The binder covers one face of a target helix and the loop that follows it, a surface where charged and polar side chains mingle with leucine and valine. The target is a Clostridium protein containing a putative catalytic core domain of the NTP pyrophosphohydrolase MazG.

Target sequence: MKLMVLSHNDNLKQDNNTWSWNDIKEKHQEEAAELIQALTEKDNYQIAEEVLDEIQVCIGILDKLQRDGLNIEQMVLRHNKKLVNRNWKDKGVVNIQWCKNV

The starting design, an 84-residue minibinder: GRSVTLEELLEELAKAEDADEAFEVMAEAVTESGLDQEAIDYLVELAEEAGVDTSRYLSDDEILQYYLVAHANQIYAAYKKRQQ

Every structure and effect on binding here is a computed guess, presumably a sensible one, and none is measured. Each design is made from and compared with the incumbent, the best design so far, and all replacements are in the binder.

What happens with glutamate in place of Asp20 and tyrosine in place of Glu62? Predicted binding is about the same. In the binder's second helix, Asp20 forms a salt bridge with target Lys81, and the longer glutamate reaches target Arg78 as well. Position 62, in the fourth helix, only grazes the target loop with either side chain. The extra charge pair brings no evident net gain, and neither replacement is kept.

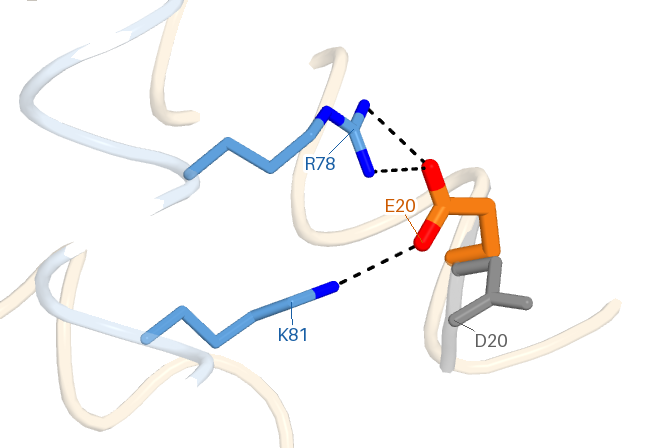
Glutamate in place of Asp20, with the old side chain gray, the new one orange, and target Arg78 and Lys81 blue. These views use one predicted model apiece and draw its polar contacts as dashes; only those that persist from model to model count as bonds in the text.

How does the binder fare with glutamate in place of Ala19 and glutamine in place of Ala70? It is inferior by the score. Ala19, in the second helix, brushes target Lys81, while Ala70, in the fourth, rests against target Asn80. The variant cannot be placed reliably on the target, so its contacts offer no explanation, and both alanines stay.

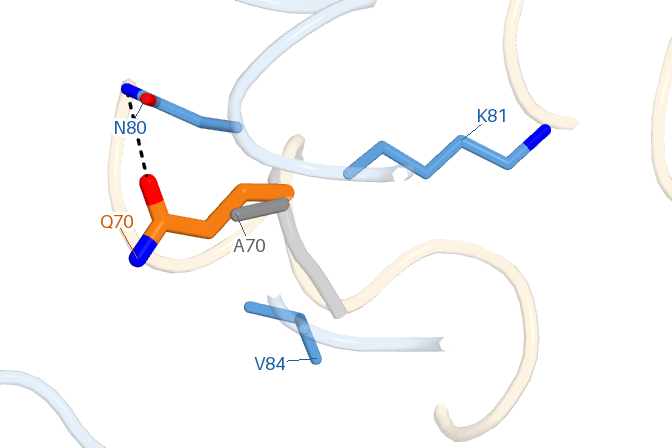
Glutamine in place of Ala70, with target Asn80, Lys81 and Val84.

What does methionine in place of Ala27 do? It is predicted to boost binding. From the second helix, alanine scarcely reaches target Gln74 and Leu77, whereas methionine lies against both and against target Arg78. Its long, flexible, nonpolar side chain probably fills space that a methyl group leaves open. This design becomes the incumbent.

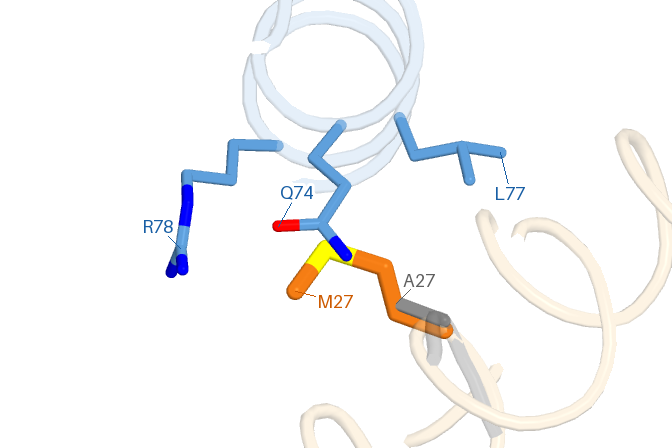
Methionine in place of Ala27, with target Gln74, Leu77 and Arg78.

What follows from valine in place of Thr54? Predicted binding is essentially unchanged. Neither side chain keeps a contact with the target from this loop position, which may be why exchanging a hydroxyl for a methyl matters little. Binder Tyr57 gains packing against target Asp90, but the incumbent stands.

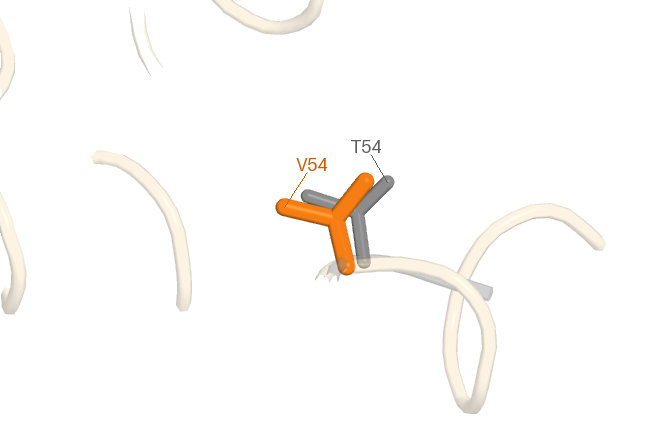
Valine in place of Thr54, with no target residue near enough to draw.

What about asparagine in place of Tyr67 and leucine in place of Ala70? Predicted binding is much weaker, and both fourth-helix replacements are dropped. Leucine extends alanine's contact with target Asn80 to Leu77 and Val84, and binder Asn73 gains a hydrogen bond to target Lys81. However, Asn67 loses the tyrosine's hydrogen bond and packing with target Asp90, and the binder loop loses contacts with target Lys91 and Gly92. Losses along the target loop may outweigh gains along its helix, though either replacement could be responsible.

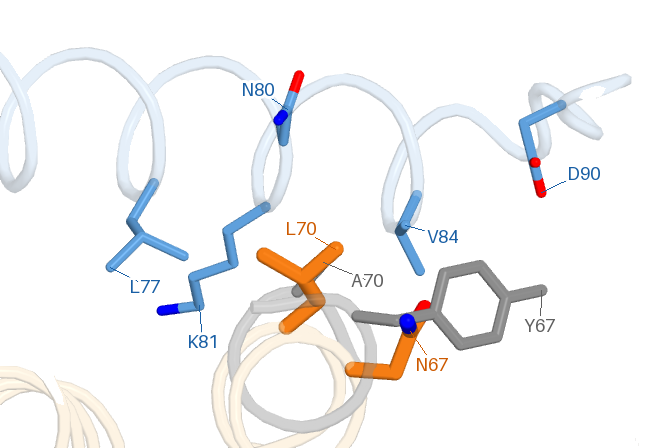
Leucine in place of Ala70 and asparagine in place of Tyr67, with target Leu77, Asn80, Lys81, Val84 and Asp90.

How do asparagine in place of Phe23 and isoleucine in place of His71 affect the design? They are predicted to diminish binding greatly. In the incumbent, the second helix sets Phe23 against target Leu77, Arg78 and Lys81, and the fourth sets His71 against target Val84. No dependable arrangement emerges for the variant, which is set aside. Trading a broad nonpolar ring for a small amide is a plausible cause, but position 71 may contribute.

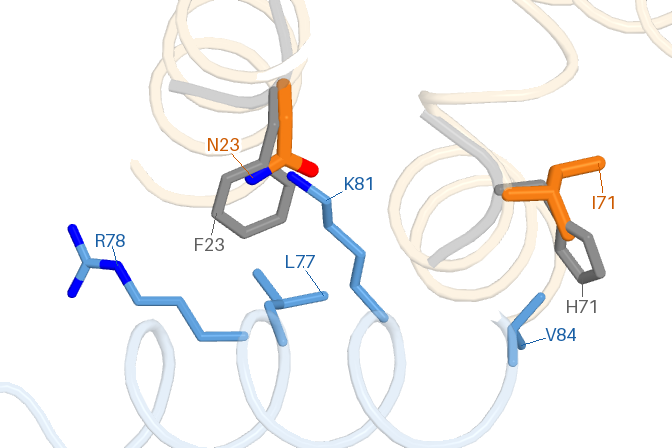
Asparagine in place of Phe23 and isoleucine in place of His71, with target Leu77, Arg78, Lys81 and Val84.

What comes of phenylalanine in place of Tyr57? The design is about level by the score. Without its hydroxyl, this loop residue still touches target Val93, but it loses hydrogen bonds to target Asp90 and the Gly92 backbone, along with its packing against Gly92. Binder Arg56 also stops leaning on target Lys91. These contacts seem dispensable here, although the incumbent keeps its tyrosine.

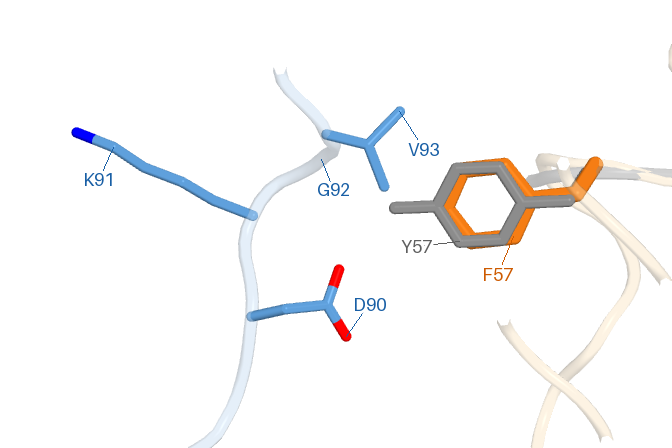
Phenylalanine in place of Tyr57, with target Asp90, Lys91, Gly92 and Val93.

What is the effect of arginine in place of Tyr67 and lysine in place of His71? The design is far inferior by the score and is discarded. The original rings meet target Asp90 and Val84, respectively. Arginine could in principle pair with aspartate, but the variant's placement is too uncertain to show this. Two flexible positive side chains may be poor substitutes for rings beside a target helix already bearing positive charges.

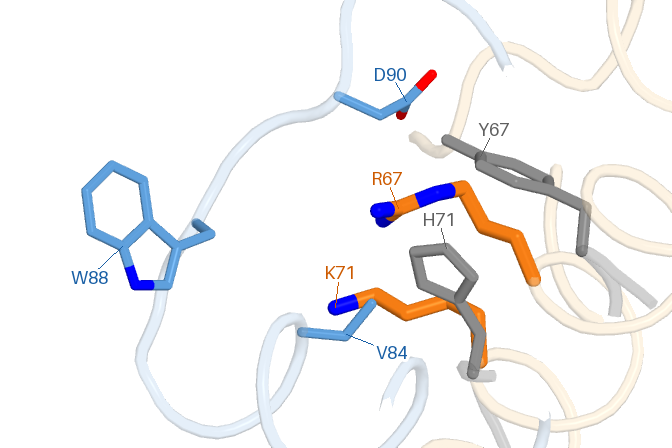
Arginine in place of Tyr67 and lysine in place of His71, overlaid on the earlier design's pose, with target Val84, Trp88 and Asp90.

What happens with aspartate in place of Ser59 and asparagine in place of Tyr66? Predicted binding is stronger, and both replacements join Met27 in the incumbent. Loop position 59 has no lasting contact with the target before or after. In the fourth helix, Asn66 still meets target Leu77 but gives up the tyrosine's hydrogen bond to target Glu73. The contacts do not explain the gain, and neither replacement can be credited alone.

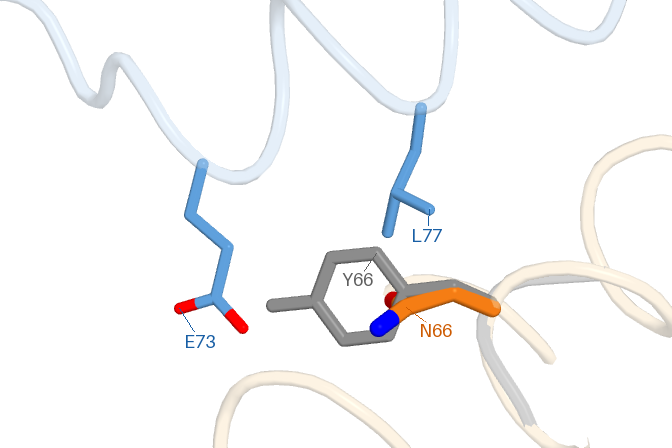
Asparagine in place of Tyr66, with target Glu73 and Leu77.

How does the binder fare with tyrosine in place of Asn66 and phenylalanine in place of Val69? The pair is predicted to diminish binding sharply and is not kept. Tyrosine regains its hydrogen bond to target Glu73 and lies against target Glu73, Val76 and Leu77. Nearby, Phe69 touches that same leucine, as valine does. Elsewhere, hydrogen bonds disappear between binder Thr31 and target Gln74, and between the binder's own Gln74 and target Asn85. Two bulky rings close together may shift the binder on the target helix.

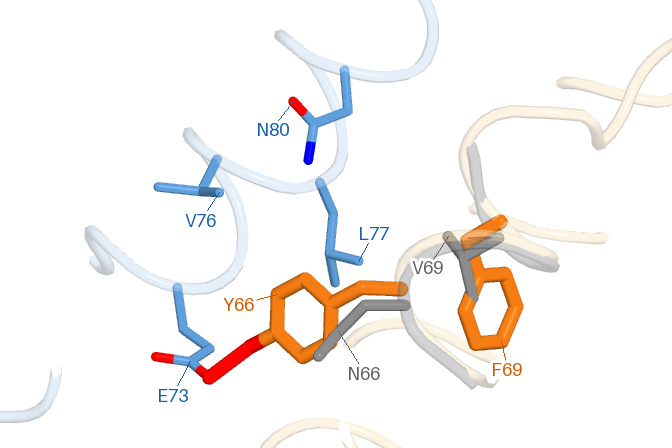
Tyrosine in place of Asn66 and phenylalanine in place of Val69, with target Glu73, Val76, Leu77 and Asn80.

What does tryptophan in place of Arg56 do? Predicted binding is weaker, so arginine stays. From the binder loop, Arg56 forms a salt bridge with target Asp90, hydrogen bonds to the backbone of target Asp90 and Lys91, and rests along that lysine. Tryptophan holds none of these contacts, and binder Tyr57 loses its bond to the target Gly92 backbone. An uncharged, rigid ring seems ill suited to this polar site.

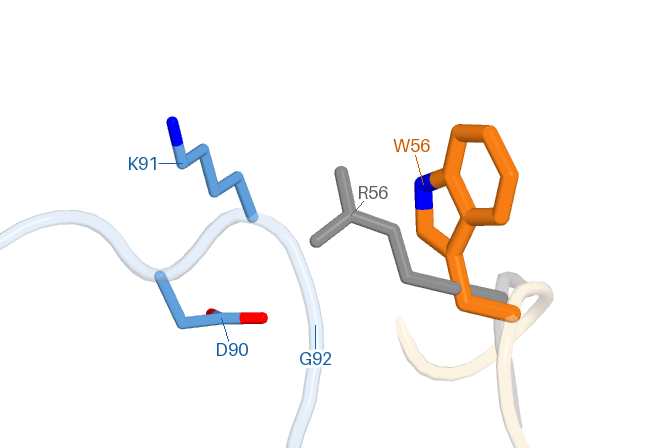
Tryptophan in place of Arg56, with target Asp90, Lys91 and Gly92.

What about alanine in place of Asp20 and glutamine in place of Glu24? Predicted binding is far weaker, and the incumbent holds. Its two second-helix acids form salt bridges with target Lys81 and Arg78, respectively. With both charges gone, the binder has no reliably modelled position on the target. Charge pairing probably matters here, though the share of each acid is unknown.

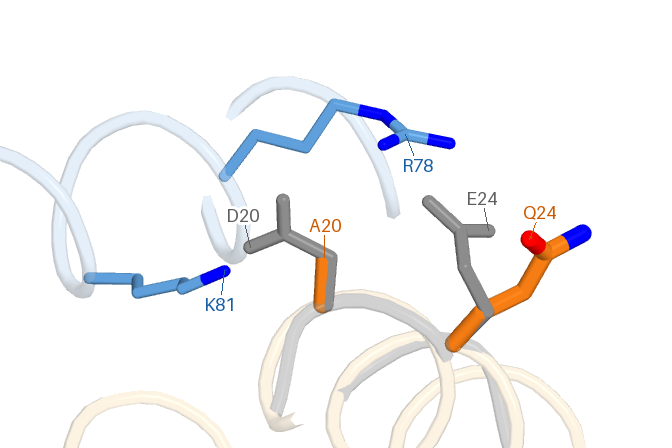
Glutamine in place of Glu24 and alanine in place of Asp20, overlaid on the earlier design's pose, with target Arg78 and Lys81.

What follows from aspartate in place of Phe23 and glutamate in place of the binder's Gln74? The design is greatly inferior by the score and is dropped. It removes both the ring lying across target Leu77, Arg78 and Lys81 and the fourth-helix amide that hydrogen bonds to target Asn85. The new contacts are uncertain. An acid at position 23 may be unable to substitute for nonpolar packing even beside positive residues, though Glu74 could also be costly.

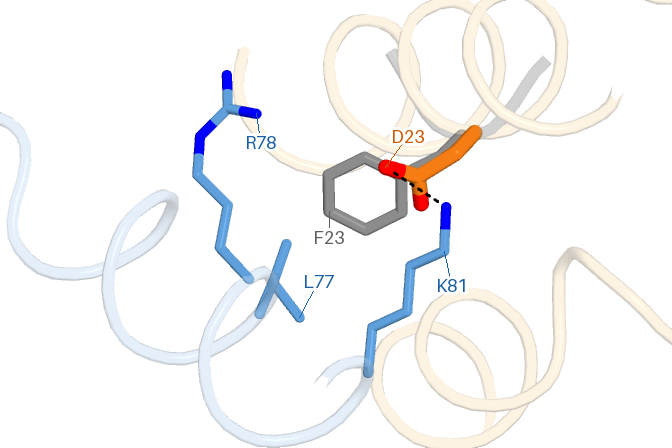
Aspartate in place of Phe23, with target Leu77, Arg78 and Lys81.

What is the effect of leucine in place of Phe23? It is predicted to diminish binding steeply, so phenylalanine remains. Leucine keeps the contact with target Lys81 but no longer lies against Leu77 or Arg78. Since this replacement comes alone, it suggests that being nonpolar is not enough, and that the ring's reach and flat shape matter.

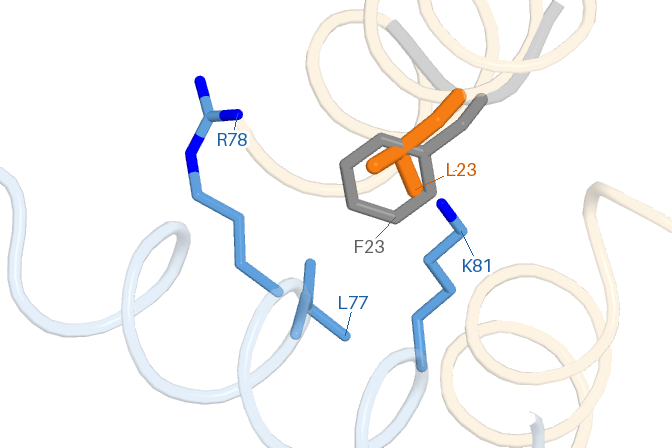
Leucine in place of Phe23, with target Leu77, Arg78 and Lys81.

How do tryptophan in place of Phe23 and phenylalanine in place of Tyr57 affect the design? Predicted binding is much weaker, and neither is carried forward. Tryptophan meets the same target residues as Phe23, while Phe57 touches target Gly92 and Val93 without the tyrosine's hydrogen bonds. Target Arg78 loses its salt bridge with binder Glu24 and its packing with binder Met27, and target Asn85 switches its hydrogen bond from binder Gln74 to Asn73. Because Phe57 alone makes little difference in an earlier incumbent, crowding by the larger tryptophan is the likelier cause.

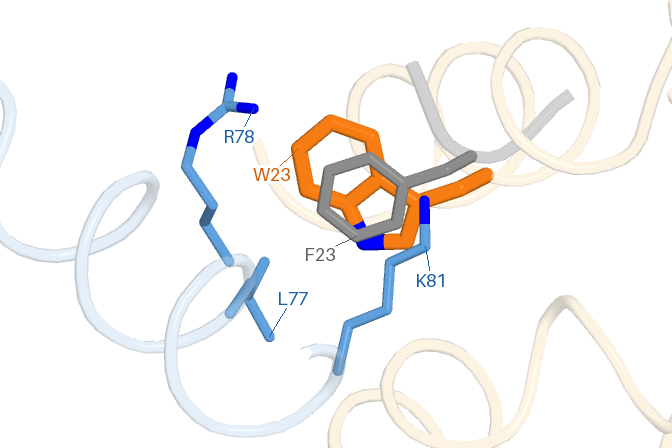
Tryptophan in place of Phe23, with target Leu77, Arg78 and Lys81.

What comes of proline in place of Arg56? The design is inferior by the score and is not adopted. Proline retains none of arginine's contacts with target Asp90 and Lys91, and binder Gln74 loses its hydrogen bond to target Asn85. Proline may constrain the loop, but losing arginine's polar contacts would account for both this outcome and that of Trp56.

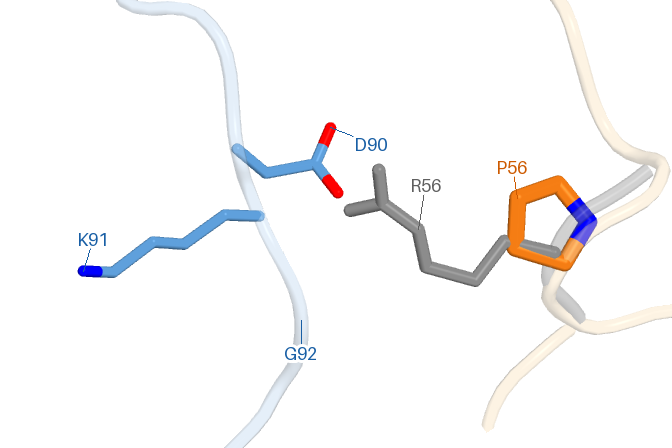
Proline in place of Arg56, with target Asp90, Lys91 and Gly92.

The best design overall has methionine in place of Ala27, aspartate in place of Ser59 and asparagine in place of Tyr66. It is far superior to the starting design by the score, and its interface is predicted with confidence.

Its sequence: GRSVTLEELLEELAKAEDADEAFEVMMEAVTESGLDQEAIDYLVELAEEAGVDTSRYLDDDEILQNYLVAHANQIYAAYKKRQQ

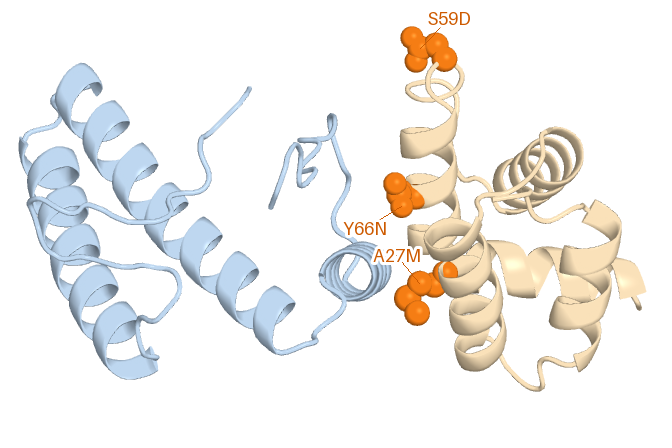
The whole final complex, with the target pale blue, the binder pale orange and the side chains that differ from the start as orange spheres.

Against the target helix, the predictions favor fitted nonpolar packing flanked by acids. Binder Phe23 and Met27 cover the patch around target Leu77 and Arg78, while binder Asp20 and Glu24 pair with target Lys81 and Arg78. Along the binder's fourth helix they favor compact Asn66, Val69 and Ala70, the first in company with Asp59 in the loop, and retaining Tyr67, His71 and Gln74 against target Asp90, Val84 and Asn85, although all of that evidence comes from paired replacements. Against the target loop they favor arginine at binder position 56, whereas the hydroxyl of binder Tyr57 appears optional. They argue against shrinking or enlarging Phe23, neutralizing both acids, removing Arg56 or putting rings at both 66 and 69, and they give no assurance that added contacts alone make a better design.